Changing a nanobody against a thiamine-binding protein domain

The target is a thiamine-binding protein domain-containing protein from Bacillota: MAVLQINVTPLGTEESSISSFVSEACKIARDKGLKFEVNPMSTVIEGHQSELFDVAQKMHEMPFQMGANRVITSITIDERTDKQTDMENMVEAVTQKLD

The starting nanobody, numbered sequentially like the target: QVQLVESGGGLVQPGGSLRLSCAASGSSFYYLGKGWYRQAPGKQRELVAHIFFDGSTDYADSVKGRFTISRDNAKNTVYLQMNSLKPEDTAVYYCNEEPLEERGSSLRYDPDYVSWGQGTQVTVSS

This is the structural model for those sequences.
Amino acid sequence: MAVLQINVTPLGTEESSISSFVSEACKIARDKGLKFEVNPMSTVIEGHQSELFDVAQKMHEMPFQMGANRVITSITIDERTDKQTDMENMVEAVTQKLD
Amino acid sequence: QVQLVESGGGLVQPGGSLRLSCAASGSSFYYLGKGWYRQAPGKQRELVAHIFFDGSTDYADSVKGRFTISRDNAKNTVYLQMNSLKPEDTAVYYCNEEPLEERGSSLRYDPDYVSWGQGTQVTVSS
């Protein structure tokens, strides 16, 4: 299991189209049955590595279908083989280090 | 914590209509979507219709043009209007709700927290 953070920035679209992109991205992750978290800066998704990359590719491609002319996407993936990674554990680890 | 109660099922002749209702009770303010699924004997549960938080809808190909999903957010109720019913529509119909957990400034979706109703039987037979 891994955790993927993705930020998809569509360019050349209306601002109302931007909110529609976030809605459609949620549908992509939901359709795969994945746990995810949406915040103002990004979307974080938990799943198997191959599933996460497949979902990320679809999230990157989708704004073109909705009228974007250019898409900039940032992806960070965190995977370890010595224990299970999930969104809750990652938040707790960061919070402990900041405190 | 969300409890869902389906109603409106029953016996109807081919070509007839039924309106299913799913009333939700519980504390979820945010949701990703709400939907109707069905399961016929010996078959797997399948999507019938889904409505997302933004109002967009998705339908199984077999029901497009005959079924309409709608909602009343004030009553926490989702509806399925079923027209032109066929014997193939015979199944137990289940509703679900996909709650979103508010975590500070973020919203989290966990498929393990999807709530399901107990189901309502729809039988289409002459």
């Amino acid at each position: 299991m891994a955790v993927l953070q993705i930020n998809v920035t569509p360019l050349g679209t209306e601002e109302s189209s931007i909110s529609s992109f976030v809605s459609e991205a949620c549908k992509i992750a939901r359709d795969k049955g994945l746990k995810f978290e949406v915040n103002p800066m990004s979307t974080v998704i938990e799943g198997h590595q191959s599933e996460l990359f497949d979902v990320a590719q679809k999230m990157h491609e989708m704004p073109f279908q909705m009228g974007a002319n250019r898409v900039i996407t940032s992806i960070t993936i965190d995977e370890r083989t010595d224990k299970q990674t999930d969104m809750e554990n990652m938040v707790e680890a960061v919070t402990q280090k900041l405190d | 914590q969300v409890q869902l109660v389906e109603s409106g099922g029953g016996l109807v002749q081919p070509g007839g209509s039924l309106r299913l209702s799913c009333a939700a009770s519980g504390s979820s303010f945010y949701y990703l979507g709400k939907g109707w699924y069905r399961q016929a004997p010996g078959k797997q549960r399948e999507l019938v219709a889904h409505i997302f938080f933004d109002g967009s809808t998705d339908y199984a190909d077999s029901v497009k043009g005959r079924f309409t999903i709608s909602r009343d957010n004030a009553k926490n109720t989702v509806y399925l209007q079923m027209n032109s019913l066929k014997p193939e529509d015979t199944a137990v119909y289940y509703c679900n709700e996909e709650p979103l957990e508010e975590r500070g400034s973020s919203l989290r979706y966990d498929p393990d927290y999807v709530s399901w109703g107990q189901g309502t039987q729809v039988t289409v037979s002459s």

Every structure and binding effect described here is computed, not measured.

1. Problem: How does the binder with L32G, D54Y and Y109F compare with the start? Solution: It falls far behind in predicted binding. Originally, L32 in CDR1 and Y109 in CDR3 both rest against target R30 and F36, while D54 in CDR2 forms a salt bridge with target K27. Losing a side chain, a charge or a hydroxyl could each matter, but the variant has no reliable pose. The starting design stays.

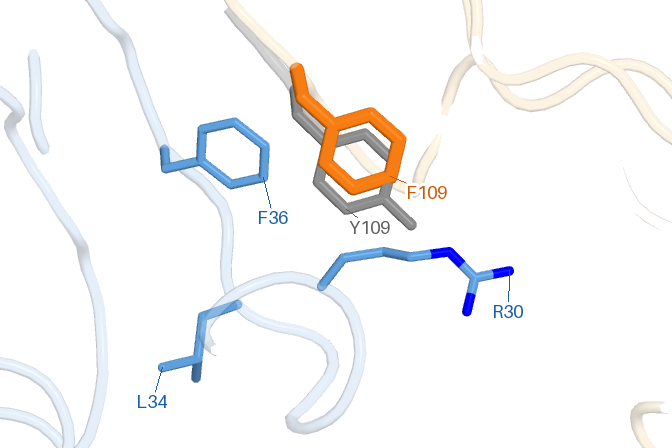
Y109F near target R30, L34 and F36, with the old side chain gray, the new one orange and target residues blue. These views use one predicted model apiece and draw its polar contacts as dashes; a bond that most other predictions lack is treated as absent in the text.

2. Problem: Do L32M and L107F make a better binder? Solution: Yes, by prediction. M32 keeps the contact with target R30 and trades F36 for C26 and K27, perhaps because flexible methionine fits along that helix. In CDR3, F107 retains leucine's backbone hydrogen bond to target V38, while binder R103 loses its salt bridge to target E37. Both changes carry forward, sharing the credit.

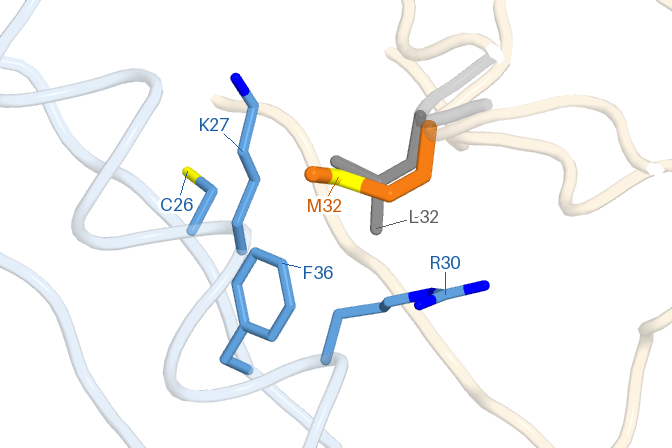
L32M beside target C26, K27, R30 and F36.

3. Problem: Should we worry about M32F, F107L and P111G? Solution: Yes, predicted binding drops steeply from the best design so far, with no trustworthy pose. Leucine already worked at 107, so suspicion falls on a rigid ring crowding M32's site, or on glycine loosening CDR3 where P111 lies against target L34 and K35. None is kept.

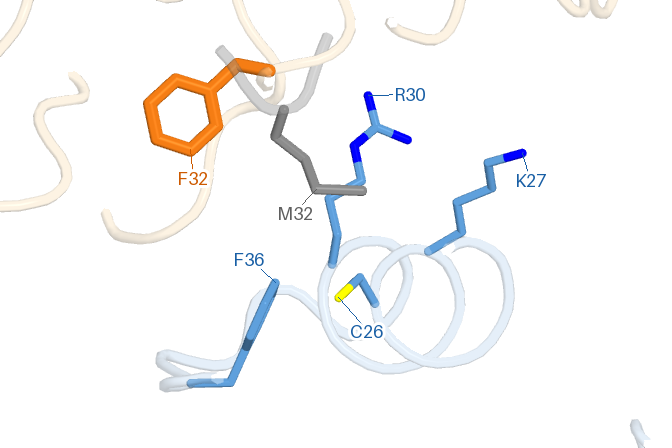
M32F overlaid on the earlier pose, near target C26, K27, R30 and F36.

4. Problem: Is binding preserved with F53Y and Y109F? Solution: No, it is predicted to be greatly reduced, and the pair is discarded. F53 in CDR2 touches target S23, and Y109 pairs its backbone with target F36. Phenylalanine could make that same backbone bond, so the known contacts do not explain the loss.

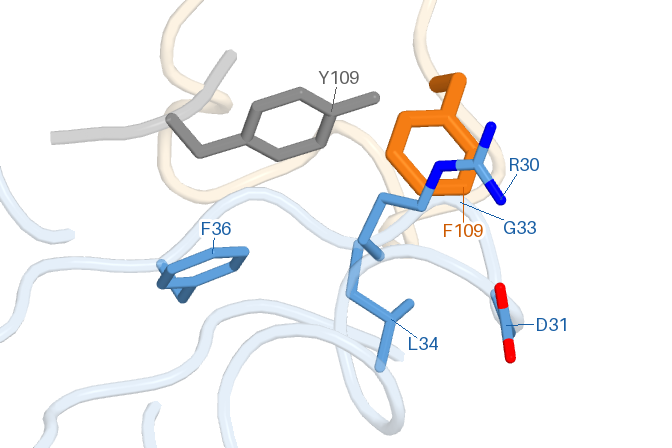
Y109F placed on the earlier pose, near target R30, L34 and F36.

5. Problem: Which way does binding move with Y109R and D110Y? Solution: Sharply downward in the prediction, so neither is retained. Arginine would put a positive charge where Y109 meets target R30, and tyrosine removes D110's salt bridge to target K35. Repulsion is plausible, though no dependable pose shows it.

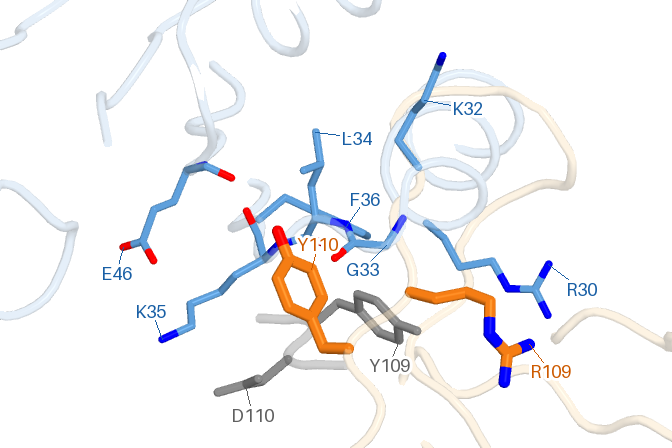
Y109R and D110Y superimposed on the earlier pose, near target R30, K35 and F36.

6. Problem: How does S56R with S106A and Y109F stack up against the best design so far? Solution: It is computed to trail badly and is dropped. S56 in CDR2 hydrogen-bonds to target K27, an unwelcoming neighbour for arginine, and S106 in CDR3 sits against target E37 and N39. Y109 also loses its hydroxyl again, and the uncertain pose cannot separate these effects.

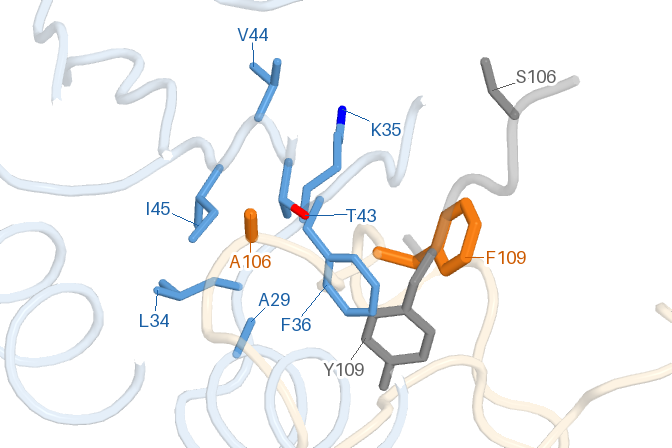
S106A and Y109F on the earlier pose, with target L34, K35 and F36.

7. Problem: Is the R108K and D110Y version a better binder? Solution: No, it is predicted to be on par, so the best design so far stands. K108 still touches target E37 but lacks arginine's salt bridges to E37 and E88. Y110 gives up the salt bridge to target K35, stays against that lysine and adds a hydrogen bond to target E88. Gains and losses may cancel.

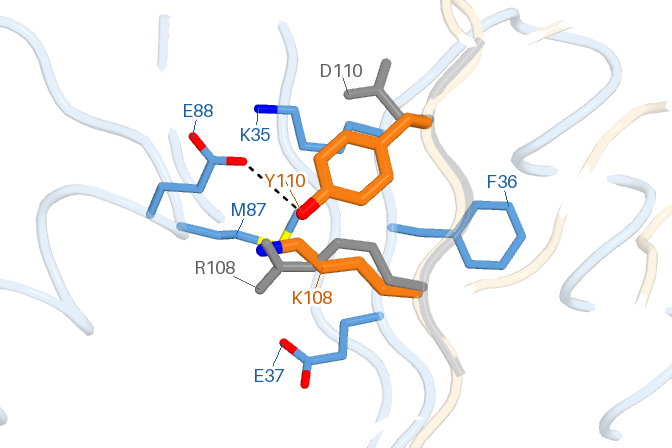
R108K and D110Y near target K35, E37 and E88.

8. Problem: Might E98D and P111I wreck binding? Solution: Yes, it is expected to worsen greatly, and both are set aside. E98 in CDR3 forms a salt bridge with target R30, which shorter aspartate may struggle to reach. Isoleucine lacks the ring that may shape the loop beside target L34 and K35. No convincing pose emerges.

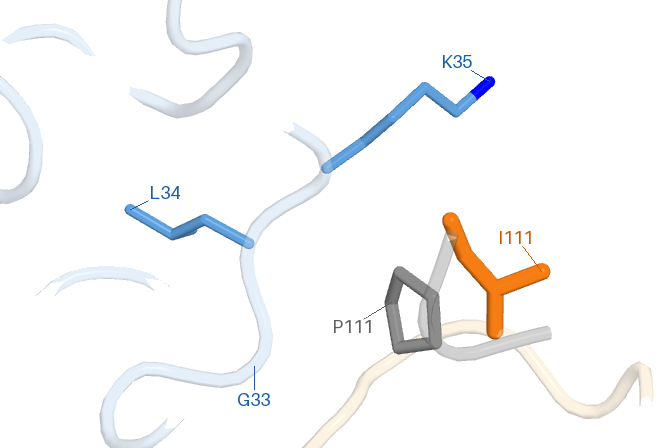
P111I laid over the earlier pose, beside target G33, L34 and K35.

9. Problem: Does binding survive H50D and F53L? Solution: No, the predicted loss is large, and neither is adopted. H50 in CDR2 both leans on and hydrogen-bonds to target R30. Aspartate offers a complementary charge but no ring, and leucine removes the ring against target S23. Shape may matter more than charge here, although the pose is unresolved.

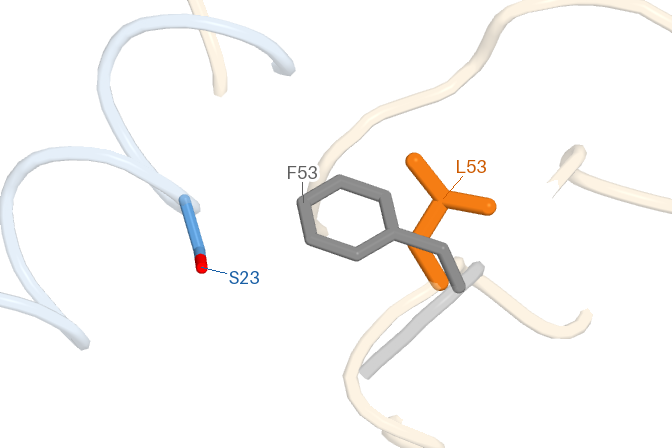
F53L on the earlier pose, next to target S23.

10. Problem: Where do D54N and F107S take binding? Solution: Far downward in the model, so both are left behind. Asparagine would ease D54's repulsion from target E24 but sacrifice the salt bridge to K27. Serine could keep the backbone bond to target V38 but offers little hydrophobic surface. Without a reliable pose, either could be responsible.

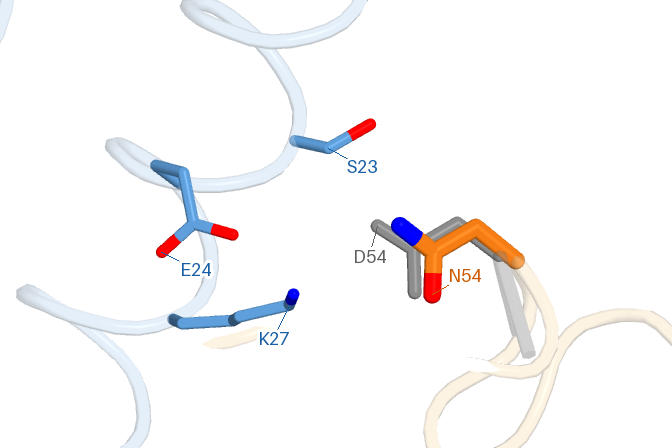
D54N overlaid on the earlier pose, near target S23, E24 and K27.

11. Problem: How does the F52Y, S105N and S106A variant compare? Solution: Its predicted binding lags far behind the best design so far, which stays. F52 in CDR2 lies against target K27 and R30, where a hydroxyl may not fit. The two CDR3 serines touch target P40, E37 and N39, so that fit could also suffer. The new contacts are uncertain.

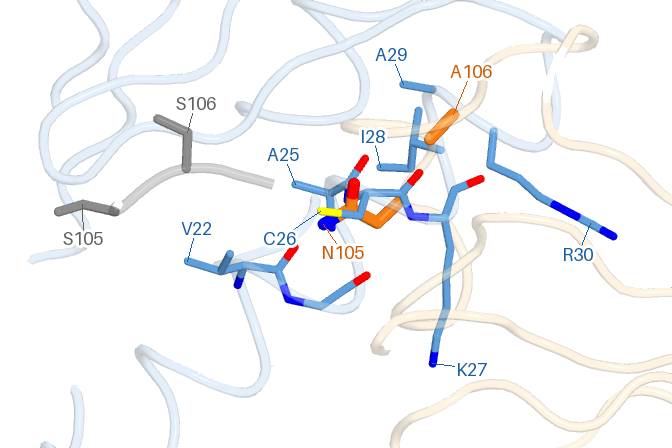
S105N and S106A placed on the earlier pose, with target S23, C26, K27 and R30.

12. Problem: Do R108H and Y109Q improve the binder? Solution: No, it is predicted to be much poorer, loses its defined pose and is dropped. Short, mostly neutral histidine is unlikely to replace R108's salt bridges to target E37 and E88. Glutamine lacks the aromatic face that Y109 presents to target R30 and F36.

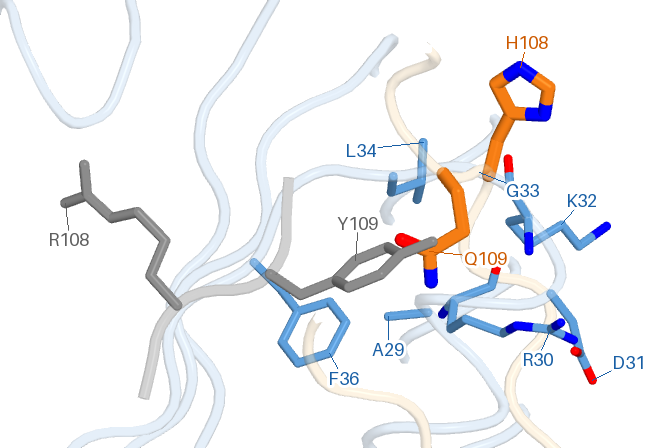
R108H and Y109Q on the earlier pose, near target R30, L34 and F36.

13. Problem: Are F52W, S56G and Y109R cause for concern? Solution: Yes, computed binding deteriorates severely, and none is kept. Tryptophan may crowd target K27 and R30, while glycine removes S56's hydroxyl near K27. The pose is unreliable, as in every trial altering Y109, which suggests that this tyrosine matters, though it never changes alone.

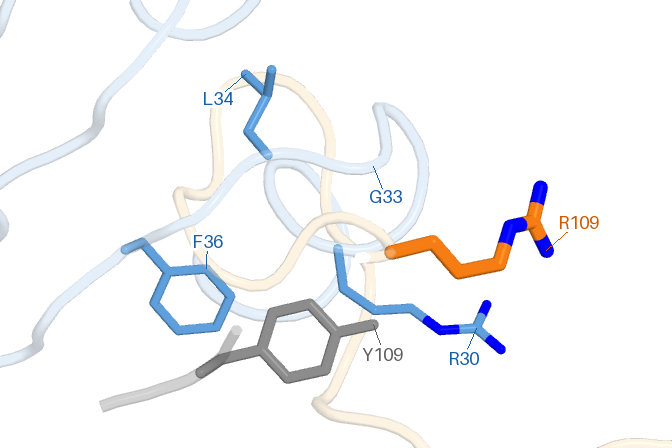
Y109R superimposed on the earlier pose, beside target R30, L34 and F36.

14. Problem: Is binding maintained with S105L and F107K? Solution: No, it is predicted to fall a long way, and the pair is rejected. Leucine adds bulk beside target P40, while lysine brings a charge to the residue paired with target V38. That charge may be costly to bury, but no firm pose confirms this.

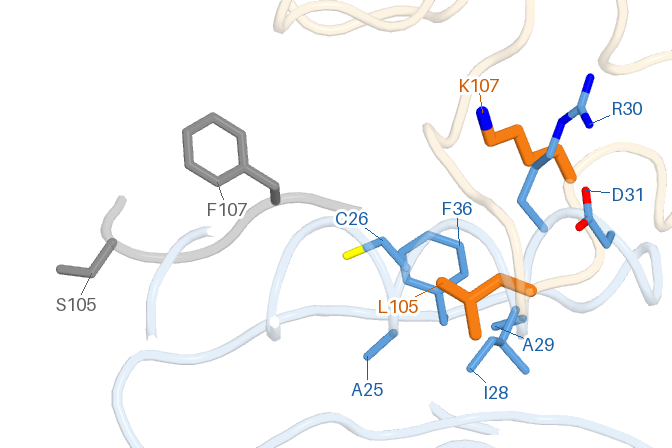
S105L and F107K laid over the earlier pose, with target C26, R30 and F36.

15. Problem: Which direction does binding go with F107Y and R108L? Solution: Steeply down, by prediction, so the best design so far holds. Leucine cannot make R108's salt bridges to target E37 and E88. Lysine lost those at little net cost alongside D110Y, so the added hydroxyl near target V38 is also suspect. The pose remains undetermined.

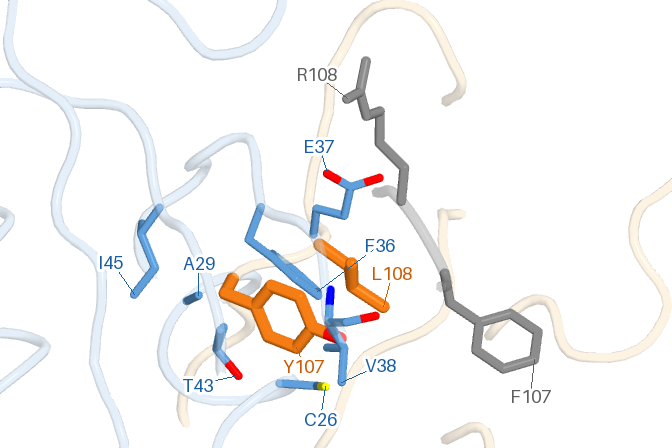
F107Y and R108L on the earlier pose, near target C26, E37 and V38.

16. Problem: How do F29S and D110Y measure up against the best design so far? Solution: They come out ahead in predicted binding, and both carry forward. Position 29 in CDR1 has no lasting target contact with either side chain. Y110 rests against target K35 without aspartate's salt bridge, so a ring along the lysine appears sufficient. Binder R103 regains its salt bridge to target E37, although R108 now sits near the like-charged target K35 and S105 slips from target P40. These mixed shifts do not clearly explain the gain.

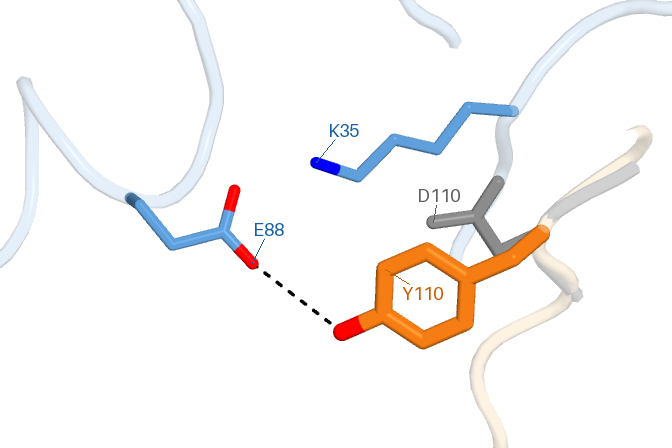
D110Y near target K35 and E88.

17. Problem: Do Y30F, E102R and S105L give a better binder? Solution: Yes, the prediction improves, and all three are kept. Binder positions 30 in CDR1 and 102 in CDR3 make no steady contact before or after. Where S105 only grazed target V38 and P40, L105 settles against P40, and binder F107 gains side-chain contacts with target C26 and V38. Better hydrophobic packing is a plausible cause, though no change is isolated. Leucine's success here also points toward F107K as the problem in trial 14.

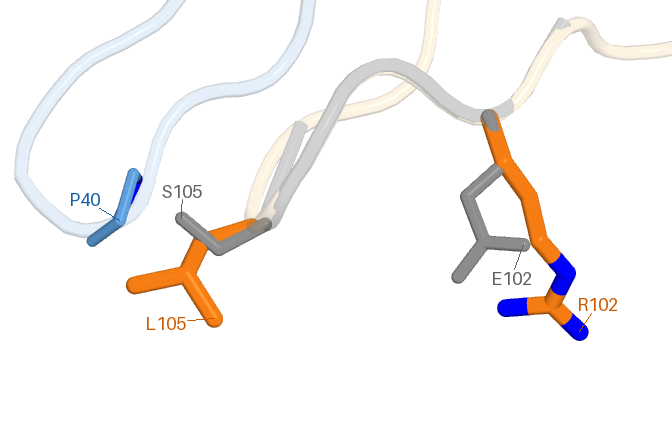
S105L and E102R, with target P40.

The best design overall carries F29S, Y30F, L32M, E102R, S105L, L107F and D110Y. It has a confidently modelled interface and is predicted to bind far better than the start: QVQLVESGGGLVQPGGSLRLSCAASGSSSFYMGKGWYRQAPGKQRELVAHIFFDGSTDYADSVKGRFTISRDNAKNTVYLQMNSLKPEDTAVYYCNEEPLERRGLSFRYYPDYVSWGQGTQVTVSS

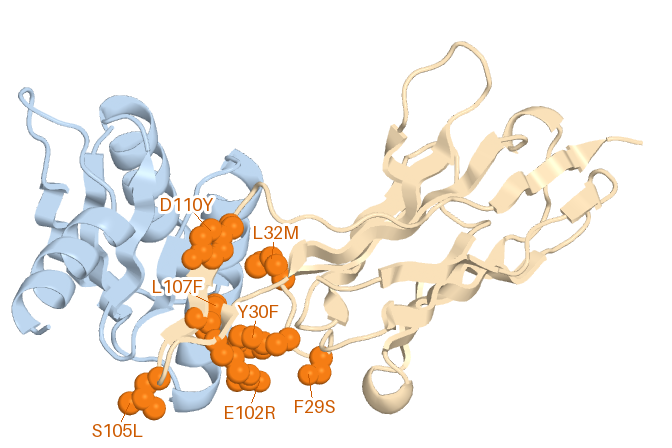
The final complex, with the target pale blue, the binder pale orange and changed side chains as orange spheres.

What does this target want? The predictions favor surrounding its R30 with binder M32, H50, F52, Y109 and acidic E98, and meeting its K27 with acidic D54 and polar S56. They favor CDR3 backbone pairing through F107 and Y109 with target V38 and F36, and hydrophobic side chains at 105 and 107 against target P40, C26 and V38. Binder R103 and R108 complement the acidic patch of target E37 and E88, while Y110 and P111 cover target K35.

The predictions disfavor replacing Y109 or P111, placing polar groups at 107, altering the CDR2 rings, or adding positive charge beside target K27 and R30. Because every trial combines changes, these warnings are inferences about individual positions.